A nanobody against an RT0821/Lpp0805 family surface protein, one candidate at a time

Let's begin with a tryptophan. It sits in a strand of our target, an RT0821/Lpp0805 family surface protein from Niveibacterium, and it offers a binder a broad, flat, greasy surface. Around it lie other strand residues, a helix carrying both charged and oily side chains, and a loop with two phenylalanines. The binder is a nanobody. Every structure and every outcome I describe is computed by a structure prediction model, and none has been tested by experiment.

The target, possibly one domain of the full protein, reads: MQVRRFTYMCALGLVLGAQQAAAFNIQFASEVPSAHFSEADRATHEQMLRTLLATAPDGKRMSWDNPGTRSGGAAVARRTTAQQGKRCRDVQIKTYFRALKADNTMRACQGEDGNWTLAN
The starting nanobody reads: QVQLVESGGGLVQAGGSLRLSCAASGFTDDVWRMEWYRQAPGKEREGVAAINKNGHGTRYADSVKGRFTISRDNAKNTVYLQMNSLKPEDTAVYYCNVLVGPDIFPTKQYWGQGTQVTVSA

Folding the sequences together gives this model.
């Protein structure tokens, strides 16, 4: 009996060291408006975001709306800084698809290829 | 020529376990998110589990927390769902869904054809 308790304590200790909790910002695609966009609306949304990140001054809002599909998005970039030789920006993104809405803020950094990726 | 192939479904008694796999191929862009959904007869399709590209962000439906575990192998572009302590209520067709994009805002998604899971009392 004491051997069973000792074995549990060792196994428990090893298991407790292995996991990190996930961030609560993750959502199912069914809950996110952008996952429901038509192919055309998706292209519009992505182009708006690339243009915003690449060219818009901090605080300048860009948006698109498609009443025909009841879809839209808006974004604003803020706090543009240099981090380890990369240009990085906070970006707030709002989207809607019918009654679904999302409002997310994240930090993105521009790589040497000109593409933007999430910073953590 | 994008493909999502689910496997690992079948018939199992209550309390048993199954492991689902979904292999994603033919993608030229990053697979940022991989998800499992299920649809029981007469019900709406519902989210079961989701995992981000780096494996740190996960989400579970409340009904499966503590029983199901999602994981992914990025080298194989494959997502797994380990289903333990299965209940008859888990009976459904399980679908793989992936979110794909070339940068930080992946908005394009792809669906598999589904795999049947049946849990007998």
């Amino acid at each position: 009996m004491q051997v069973r308790r000792f074995t549990y304590m060792c196994a428990l200790g090893l298991v407790l060291g292995a996991q990190q909790a996930a961030a609560f910002n993750i959502q199912f695609a069914s809950e996110v408006p952008s996952a429901h966009f038509s192919e055309a609306d998706r292209a519009t949304h992505e182009q708006m975001l690339r243009t915003l990140l690449a060219t818009a001054p901090d605080g300048k809002r860009m948006s698109w709306d498609n009443p025909g599909t009841r879809s839209g998005g808006a974004a604003v970039a803020r706090r543009t800084t240099a981090q380890q030789g990369k240009r990085c920006r906070d970006v707030q993104i709002k989207t809607y698809f019918r009654a679904l809405k999302a409002d997310n803020t994240m930090r993105a950094c521009q790589g040497e290829d000109g593409n933007w990726t999430l910073a953590n | 020529q994008v493909q999502l192939v689910e496997s690992g479904g079948g018939l199992v008694q209550a309390g048993g376990s199954l492991r689902l796999s979904c292999a994603a191929s033919g993608f030229t862009d990053d697979v940022w998110r991989m998800e499992w959904y299920r649809q029981a007869p007469g019900k709406e399709r519902e989210g079961v589990a989701a995992i981000n590209k780096n494996g740190h962000g996960t989400r579970y439906a409340d009904s499966v927390k503590g029983r199901f575990t999602i994981s992914r192998d990025n080298a194989k572009n494959t997502v797994y769902l380990q289903m333990n302590s299965l209940k008859p209520e888990d009976t459904a067709v399980y679908y793989c869904n992936v979110l794909v994009g070339p940068d930080i805002f992946p908005t394009k998604q792809y669906w598999g054809q589904g795999t049947q899971v049946t849990v007998s009392a």

Numbers simply count along each chain, so they won't match antibody numbering schemes. Our tryptophan is the target's W116. In the starting model, the binder's I104, in CDR3, rests against W116, A108 and L118 of the target. Its neighbor F105 leans on the target's L49. Over at the loop, the binder's R59 pairs its charge with the target's E31, while R33 and E35 hydrogen-bond to the target's backbone at Q27 and A29. This starting design is our first template, and each candidate is judged against the template of the moment.

The first candidate carries V48Y/A49M, two framework mutations. Both old residues only graze the target's F28. Put simply, V48Y/A49M is predicted to make this binder stick to the target less tightly. The template stays. The model can't place the variant reliably, so there are no new contacts to read; extra bulk beside F28 may be hard to fit.

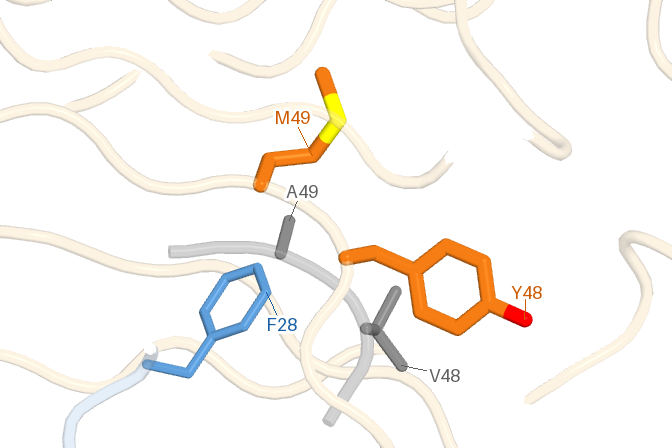
V48Y/A49M beside the target's F28, with old side chains gray, new ones orange and the target's residue blue. Dashes in these pictures mark polar contacts in a single prediction; some don't hold up in repeat predictions, and the text doesn't count them.

Next comes L99F/I104D/K108Y, all in CDR3. L99 touches the target's A29, I104 covers A108, W116 and L118, and K108 lies along the target's R42. Of the two, the template and this variant, the better predicted binder is the template, by a wide margin, so it stays. No dependable pose emerges. A likely contributor is I104D, which would put a negative charge against an oily patch, but the three mutations aren't separated.

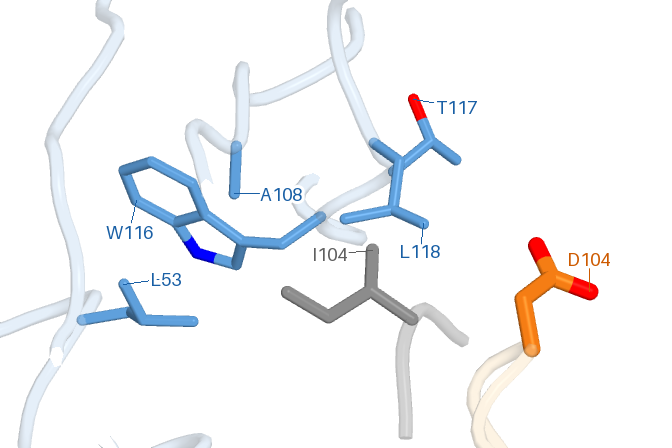
I104D laid onto the earlier design's pose, near the target's L53, A108, W116, T117 and L118.

Now A49M/D103I. We've met A49, which skims the target's F28; D103, in CDR3, has no steady contact. The calculations indicate that this pair is about neutral toward complex formation, and the template is kept. M49 still only skims F28, while I103 gains a greasy contact with the target's L118. That extra contact seems to buy little. Notice, too, that A49M is tolerated here, so it is not harmful in every setting.

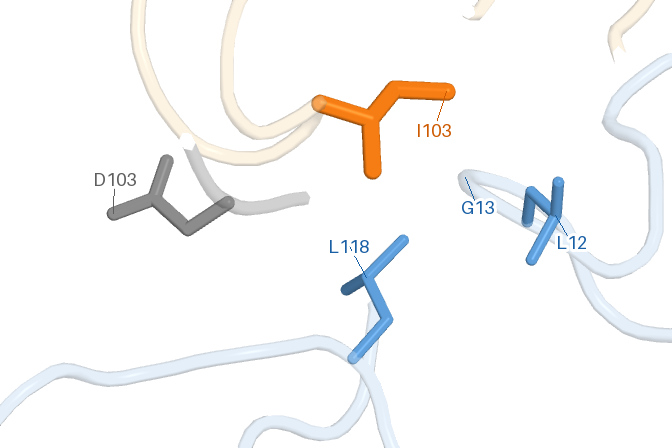
D103I near the target's L12, G13 and L118, with the old binder laid onto the new pose.

The next candidate is N54Y/F105Y/T107D. N54, in CDR2, brushes the target's N120; F105 sits on L49; T107 lightly meets S34, A35 and R42. The variant is predicted to bind the target worse, and the template remains. Its pose is uncertain, so the contacts don't tell us which mutation is responsible.

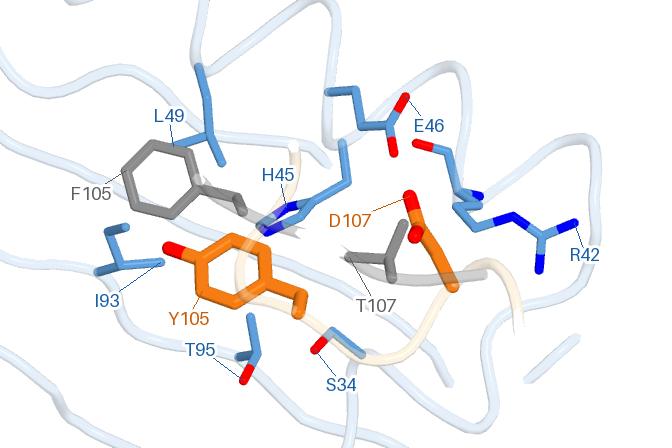
F105Y and T107D laid onto the earlier design's pose, near the target's S34, R42, H45, E46, L49, I93 and T95.

Consider G47N/F105I. G47 is a framework residue at the edge of the target's F28, and F105 is the ring resting on L49. Put simply, this pair is predicted to make the binder stick to the target much less tightly. The template holds. Again the model finds no trustworthy arrangement. Isoleucine is oily but lacks the ring, and asparagine brings polarity near F28; either could matter.

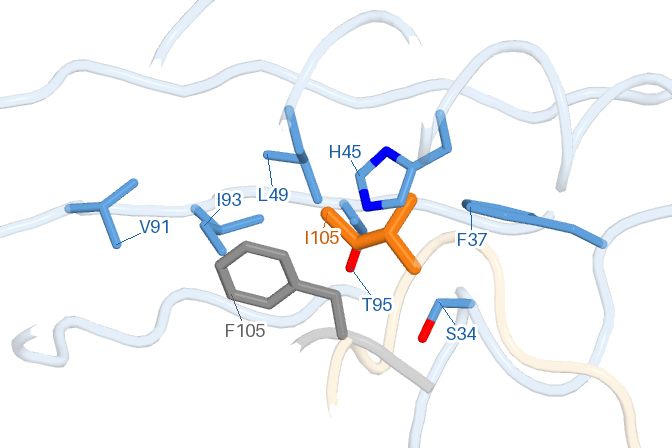
F105I laid onto the earlier design's pose, near the target's S34, F37, H45, L49, V91, I93 and T95.

Then G47R/V48I/I104Y. The two framework residues both graze the target's F28, and I104 is our contact with W116, A108 and L118. Of the two, the better predicted binder is the template, and clearly so; it carries on. The variant has no reliable pose. Tyrosine is aromatic but brings a polar hydroxyl to an oily patch, and arginine brings charge near F28, so there is more than one suspect.

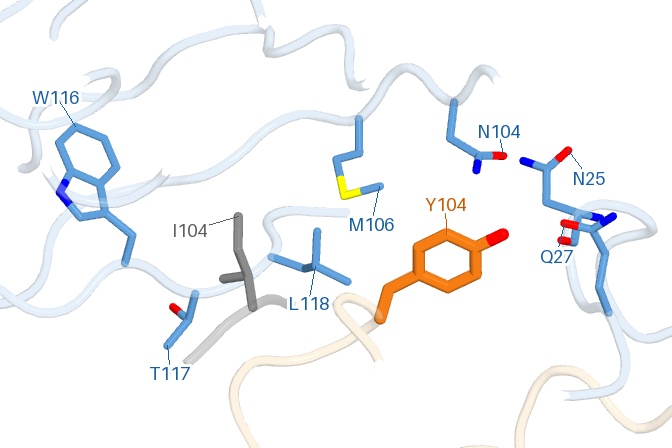
I104Y laid onto the earlier design's pose, near the target's N25, Q27, N104, M106, W116, T117 and L118.

At the other end of CDR3 we try L99V/K108N/Q109R. L99 touches the target's A29, K108 lies along R42, and Q109 rests on A35 while its side chain hydrogen-bonds to A35's backbone. The calculations indicate that this set strongly disfavors complex formation with the target. The template stays put. With no settled pose, the contacts can't assign blame among the three.

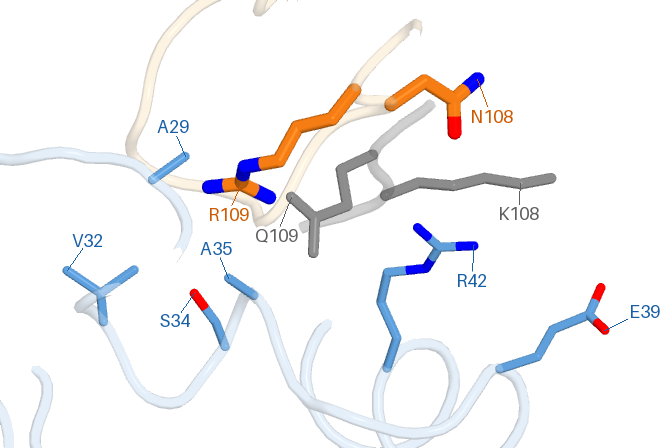
K108N and Q109R near the target's A29, V32, S34, A35, E39 and R42.

The next candidate is D103N/F105L/K108R. D103 is free of steady contacts, F105 sits on the target's L49, and K108 on R42. The variant is predicted to bind the target about as well, so the template is retained. N103 now reaches L118, L105 slides over to E46, and R108 stays beside R42, one positive charge swapped for another. Gains and losses probably offset.

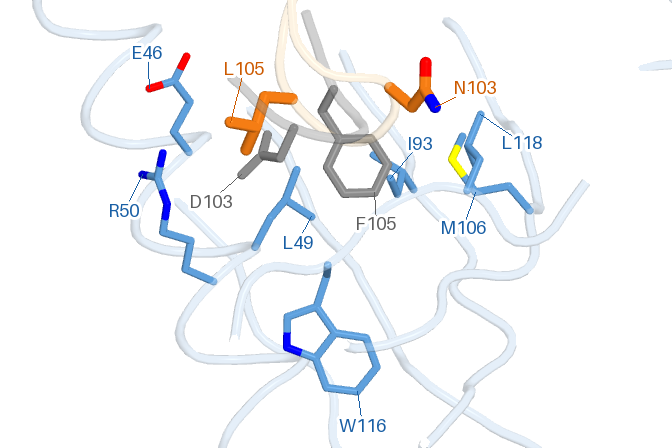
D103N and F105L near the target's E46, L49, R50, I93, M106, W116 and L118.

With P102I/D103S, neither old residue has a steady contact with the target. Put simply, the prediction is that this binder sticks to the target just as before, and the template doesn't change. I102 remains idle, and S103 just reaches the target's F6 and W116. Elsewhere, the binder's W32 meets Y8 and its H56 meets F24, with no evident payoff.

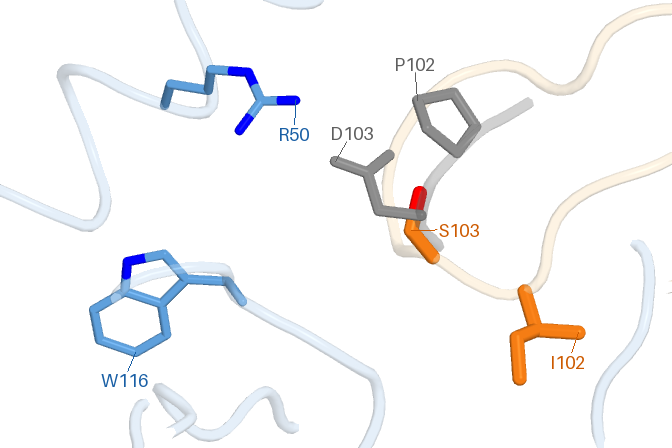
P102I and D103S near the target's R50 and W116.

Now G47R/P102Q/T107L. G47 grazes the target's F28, P102 is idle, and T107 lightly touches S34, A35 and R42. Of the two, the better predicted binder is the template, by a large gap, and it goes forward. The pose is unreliable. G47R puts a long, charged side chain near a phenylalanine, a plausible problem but not an isolated one.

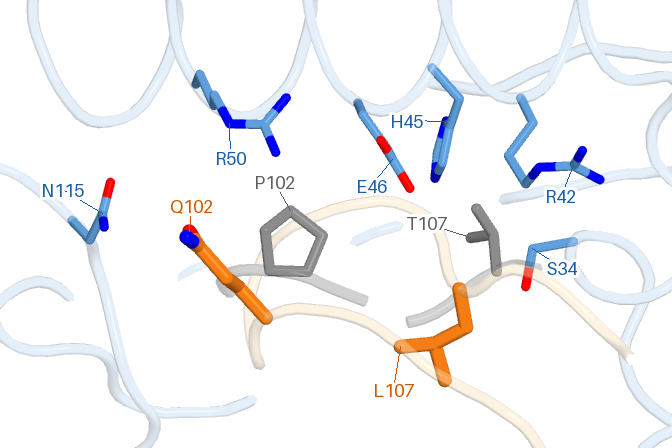
P102Q and T107L laid onto the earlier design's pose, near the target's S34, R42, H45, E46, R50 and N115.

Next, N54L/N97Q/F105Y. N54 brushes the target's N120, N97 brushes A29, and F105 sits on L49. The calculations indicate near-neutrality toward complex formation, so the template stands. Y105 spreads over E46, L49 and R50, and H56 finds F24, but Q109 loses its hydrogen bond to A35's backbone. The swap looks roughly even. It also shows that F105Y can be tolerated.

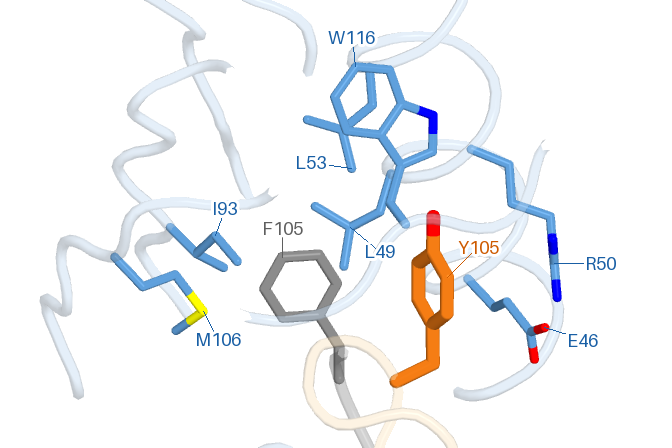
F105Y near the target's E46, L49, R50, L53, I93, M106 and W116.

Then L99V/P102T/F105M. L99 touches the target's A29, P102 touches nothing steadily, and F105 covers L49. The variant is predicted to bind the target about as well, and we keep the template. V99 holds A29 more lightly, T102 grazes R50, and M105 moves to S34, H45 and E46, while I104 lets go of L118. Flexible, oily methionine seems able to find other partners.

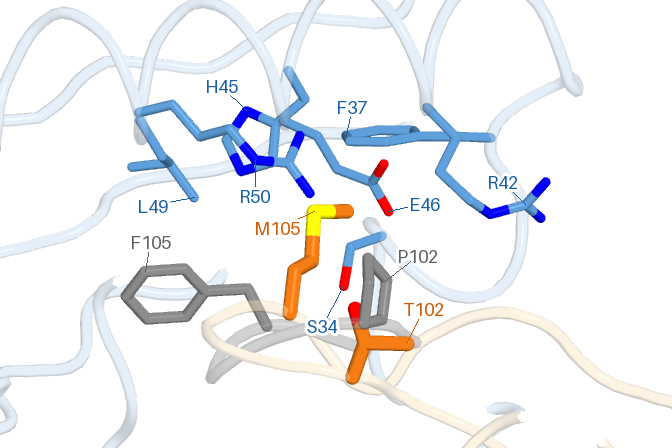
P102T and F105M near the target's S34, F37, R42, H45, E46, L49 and R50.

Consider L99Y/Q109F. L99 rests on the target's A29; Q109 rests on A35 and hydrogen-bonds to its backbone. Put simply, the pair is predicted to make this binder stick to the target less tightly, so the template remains. Y99 still covers A29, and F109 touches A29 and A35. But phenylalanine's side chain can't hydrogen-bond as glutamine's does, which may be part of the cost.

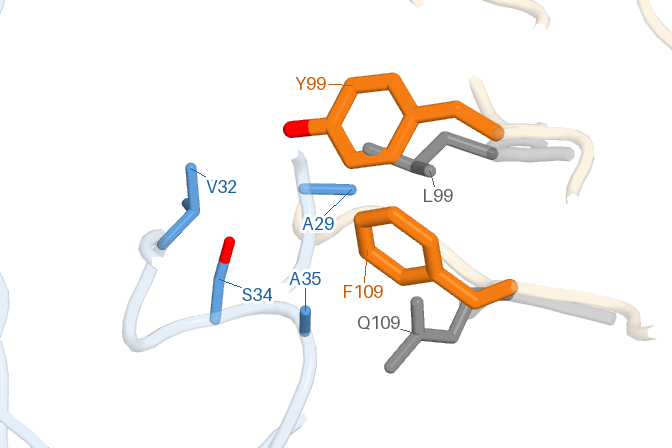
L99Y and Q109F near the target's A29, V32, S34 and A35.

The next candidate is G47P/I104F/P106S. G47 grazes the target's F28, I104 covers A108, W116 and L118, and P106 has no steady contact. Of the two, the better predicted binder is the variant, and it becomes the new template. F104 adds M106 to its oily neighbors, P47 rests on F28, and S106 hydrogen-bonds to R50. D103 also now hydrogen-bonds to W116's backbone. A larger nonpolar ring on an oily patch is a sensible reason, though the three mutations share the credit.

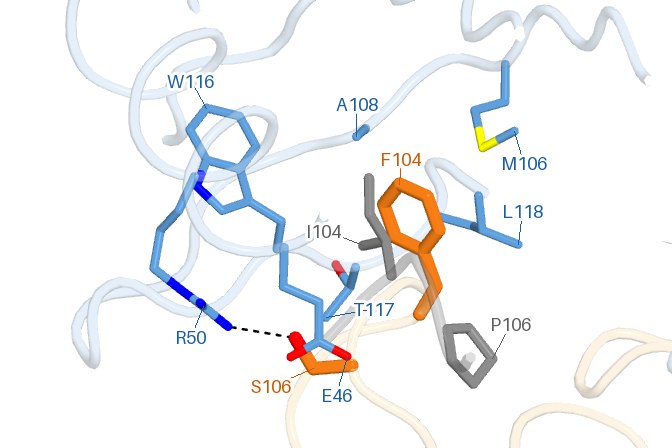
I104F and P106S near the target's E46, R50, M106, A108, W116, T117 and L118.

On that template we place D30S/L99N. D30, in CDR1, has no steady contact; L99 rests on the target's A29. The calculations indicate that the pair favors complex formation with the target, so it is carried forward. Curiously, neither new residue has a steady contact. T107 gains S34, R42 and a backbone hydrogen bond to E46, while S106 loses R50. The contacts don't really explain the gain.

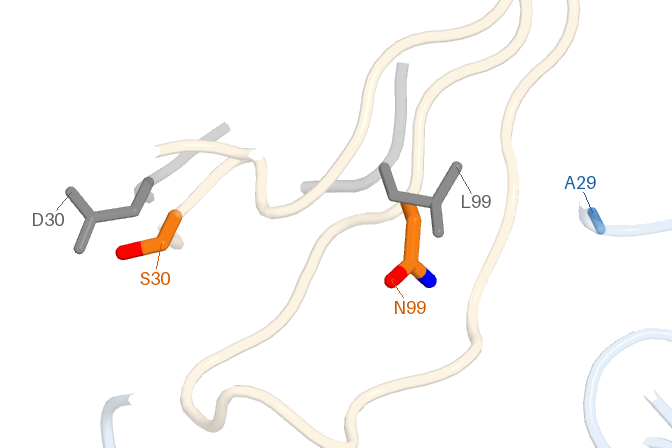
D30S and L99N near the target's A29.

Now D29F/I51M/N52D. D29, in CDR1, is idle, while I51 and N52, in CDR2, both skim the target's I26. The variant is predicted to bind the target better, and it becomes the template. The mutated positions touch much what they did before. The changes are elsewhere: K53's side chain hydrogen-bonds to A119's backbone and S106 to E46, while Y37 loses its bond to A29's backbone. Any benefit may be indirect.

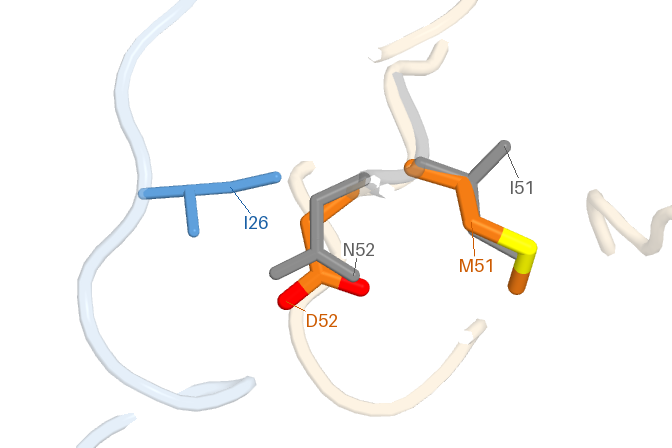
I51M and N52D near the target's I26, with the old binder laid onto the new pose.

Next, A50L/P102I/F104L. A50 rests on the target's F28, P102 now brushes N115, W116 and T117, and F104 covers L53, I93, M106, A108, W116 and L118. Put simply, this set is predicted to make the binder stick to the target much less tightly, and the template is unchanged. The pose shifts. L104 loses L53 and I93, and D103 loses its bond to W116's backbone. The missing ring may leave the patch less well covered, but A50L and P102I changed too.

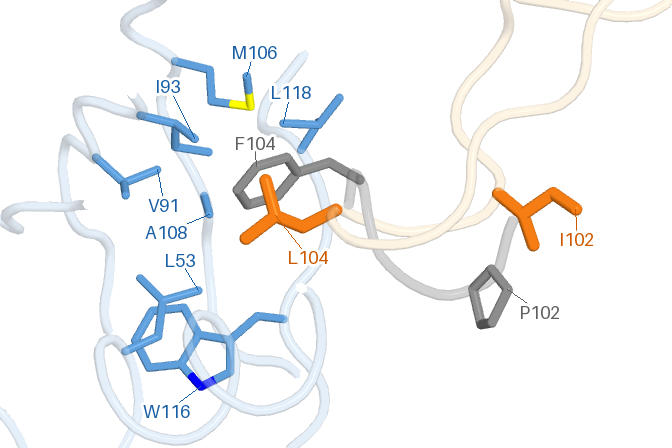
P102I and F104L near the target's L53, V91, I93, M106, A108, W116 and L118.

So the best design overall is the D29F/I51M/N52D variant, which also carries G47P/I104F/P106S and D30S/L99N. It is predicted to bind far better than the starting nanobody: QVQLVESGGGLVQAGGSLRLSCAASGFTFSVWRMEWYRQAPGKEREPVAAMDKNGHGTRYADSVKGRFTISRDNAKNTVYLQMNSLKPEDTAVYYCNVNVGPDFFSTKQYWGQGTQVTVSA

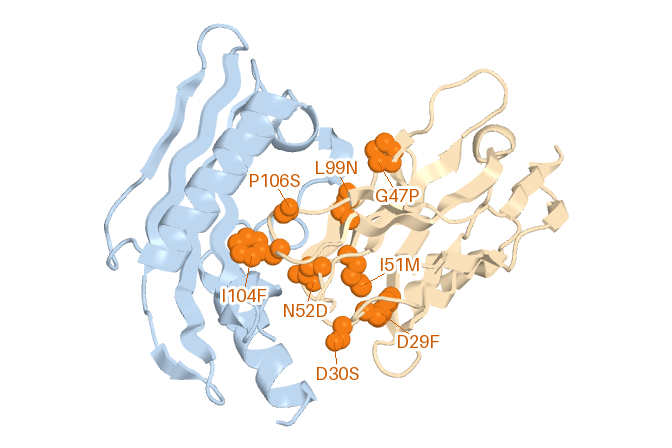
The whole final complex, target pale blue and binder pale orange, with side chains that differ from the start shown as orange spheres.

What does this target want from a binder? At position 104, against W116 and its oily neighbors, the predictions favor a large nonpolar side chain, with phenylalanine in the best design. Sets containing aspartate, tyrosine or leucine there all fall far behind, though always with other mutations alongside. Next door, the predictions favor keeping D103, which in the best model pairs with R50's charge and bonds to W116's backbone. In the starting context, though, it could be replaced at little cost.

Position 105 wants an oily side chain along the helix at E46, L49, R50 and L53. Phenylalanine serves, and leucine, methionine and tyrosine can each be tolerated, depending on their company. A small polar serine at 106 can reach E46.

On the loop side, keep R59 for E31, and R33 and E35 for the backbone at Q27 and A29. Near F28, proline at 47 and small A50 belong to the best design; arginine or asparagine at 47 appears only in sets that fare much worse. Position 99 needn't hold A29, since asparagine there sits in the best design. At 109, the predictions favor keeping glutamine. Above all, be wary of putting charge or extra polarity against the oily patch around W116.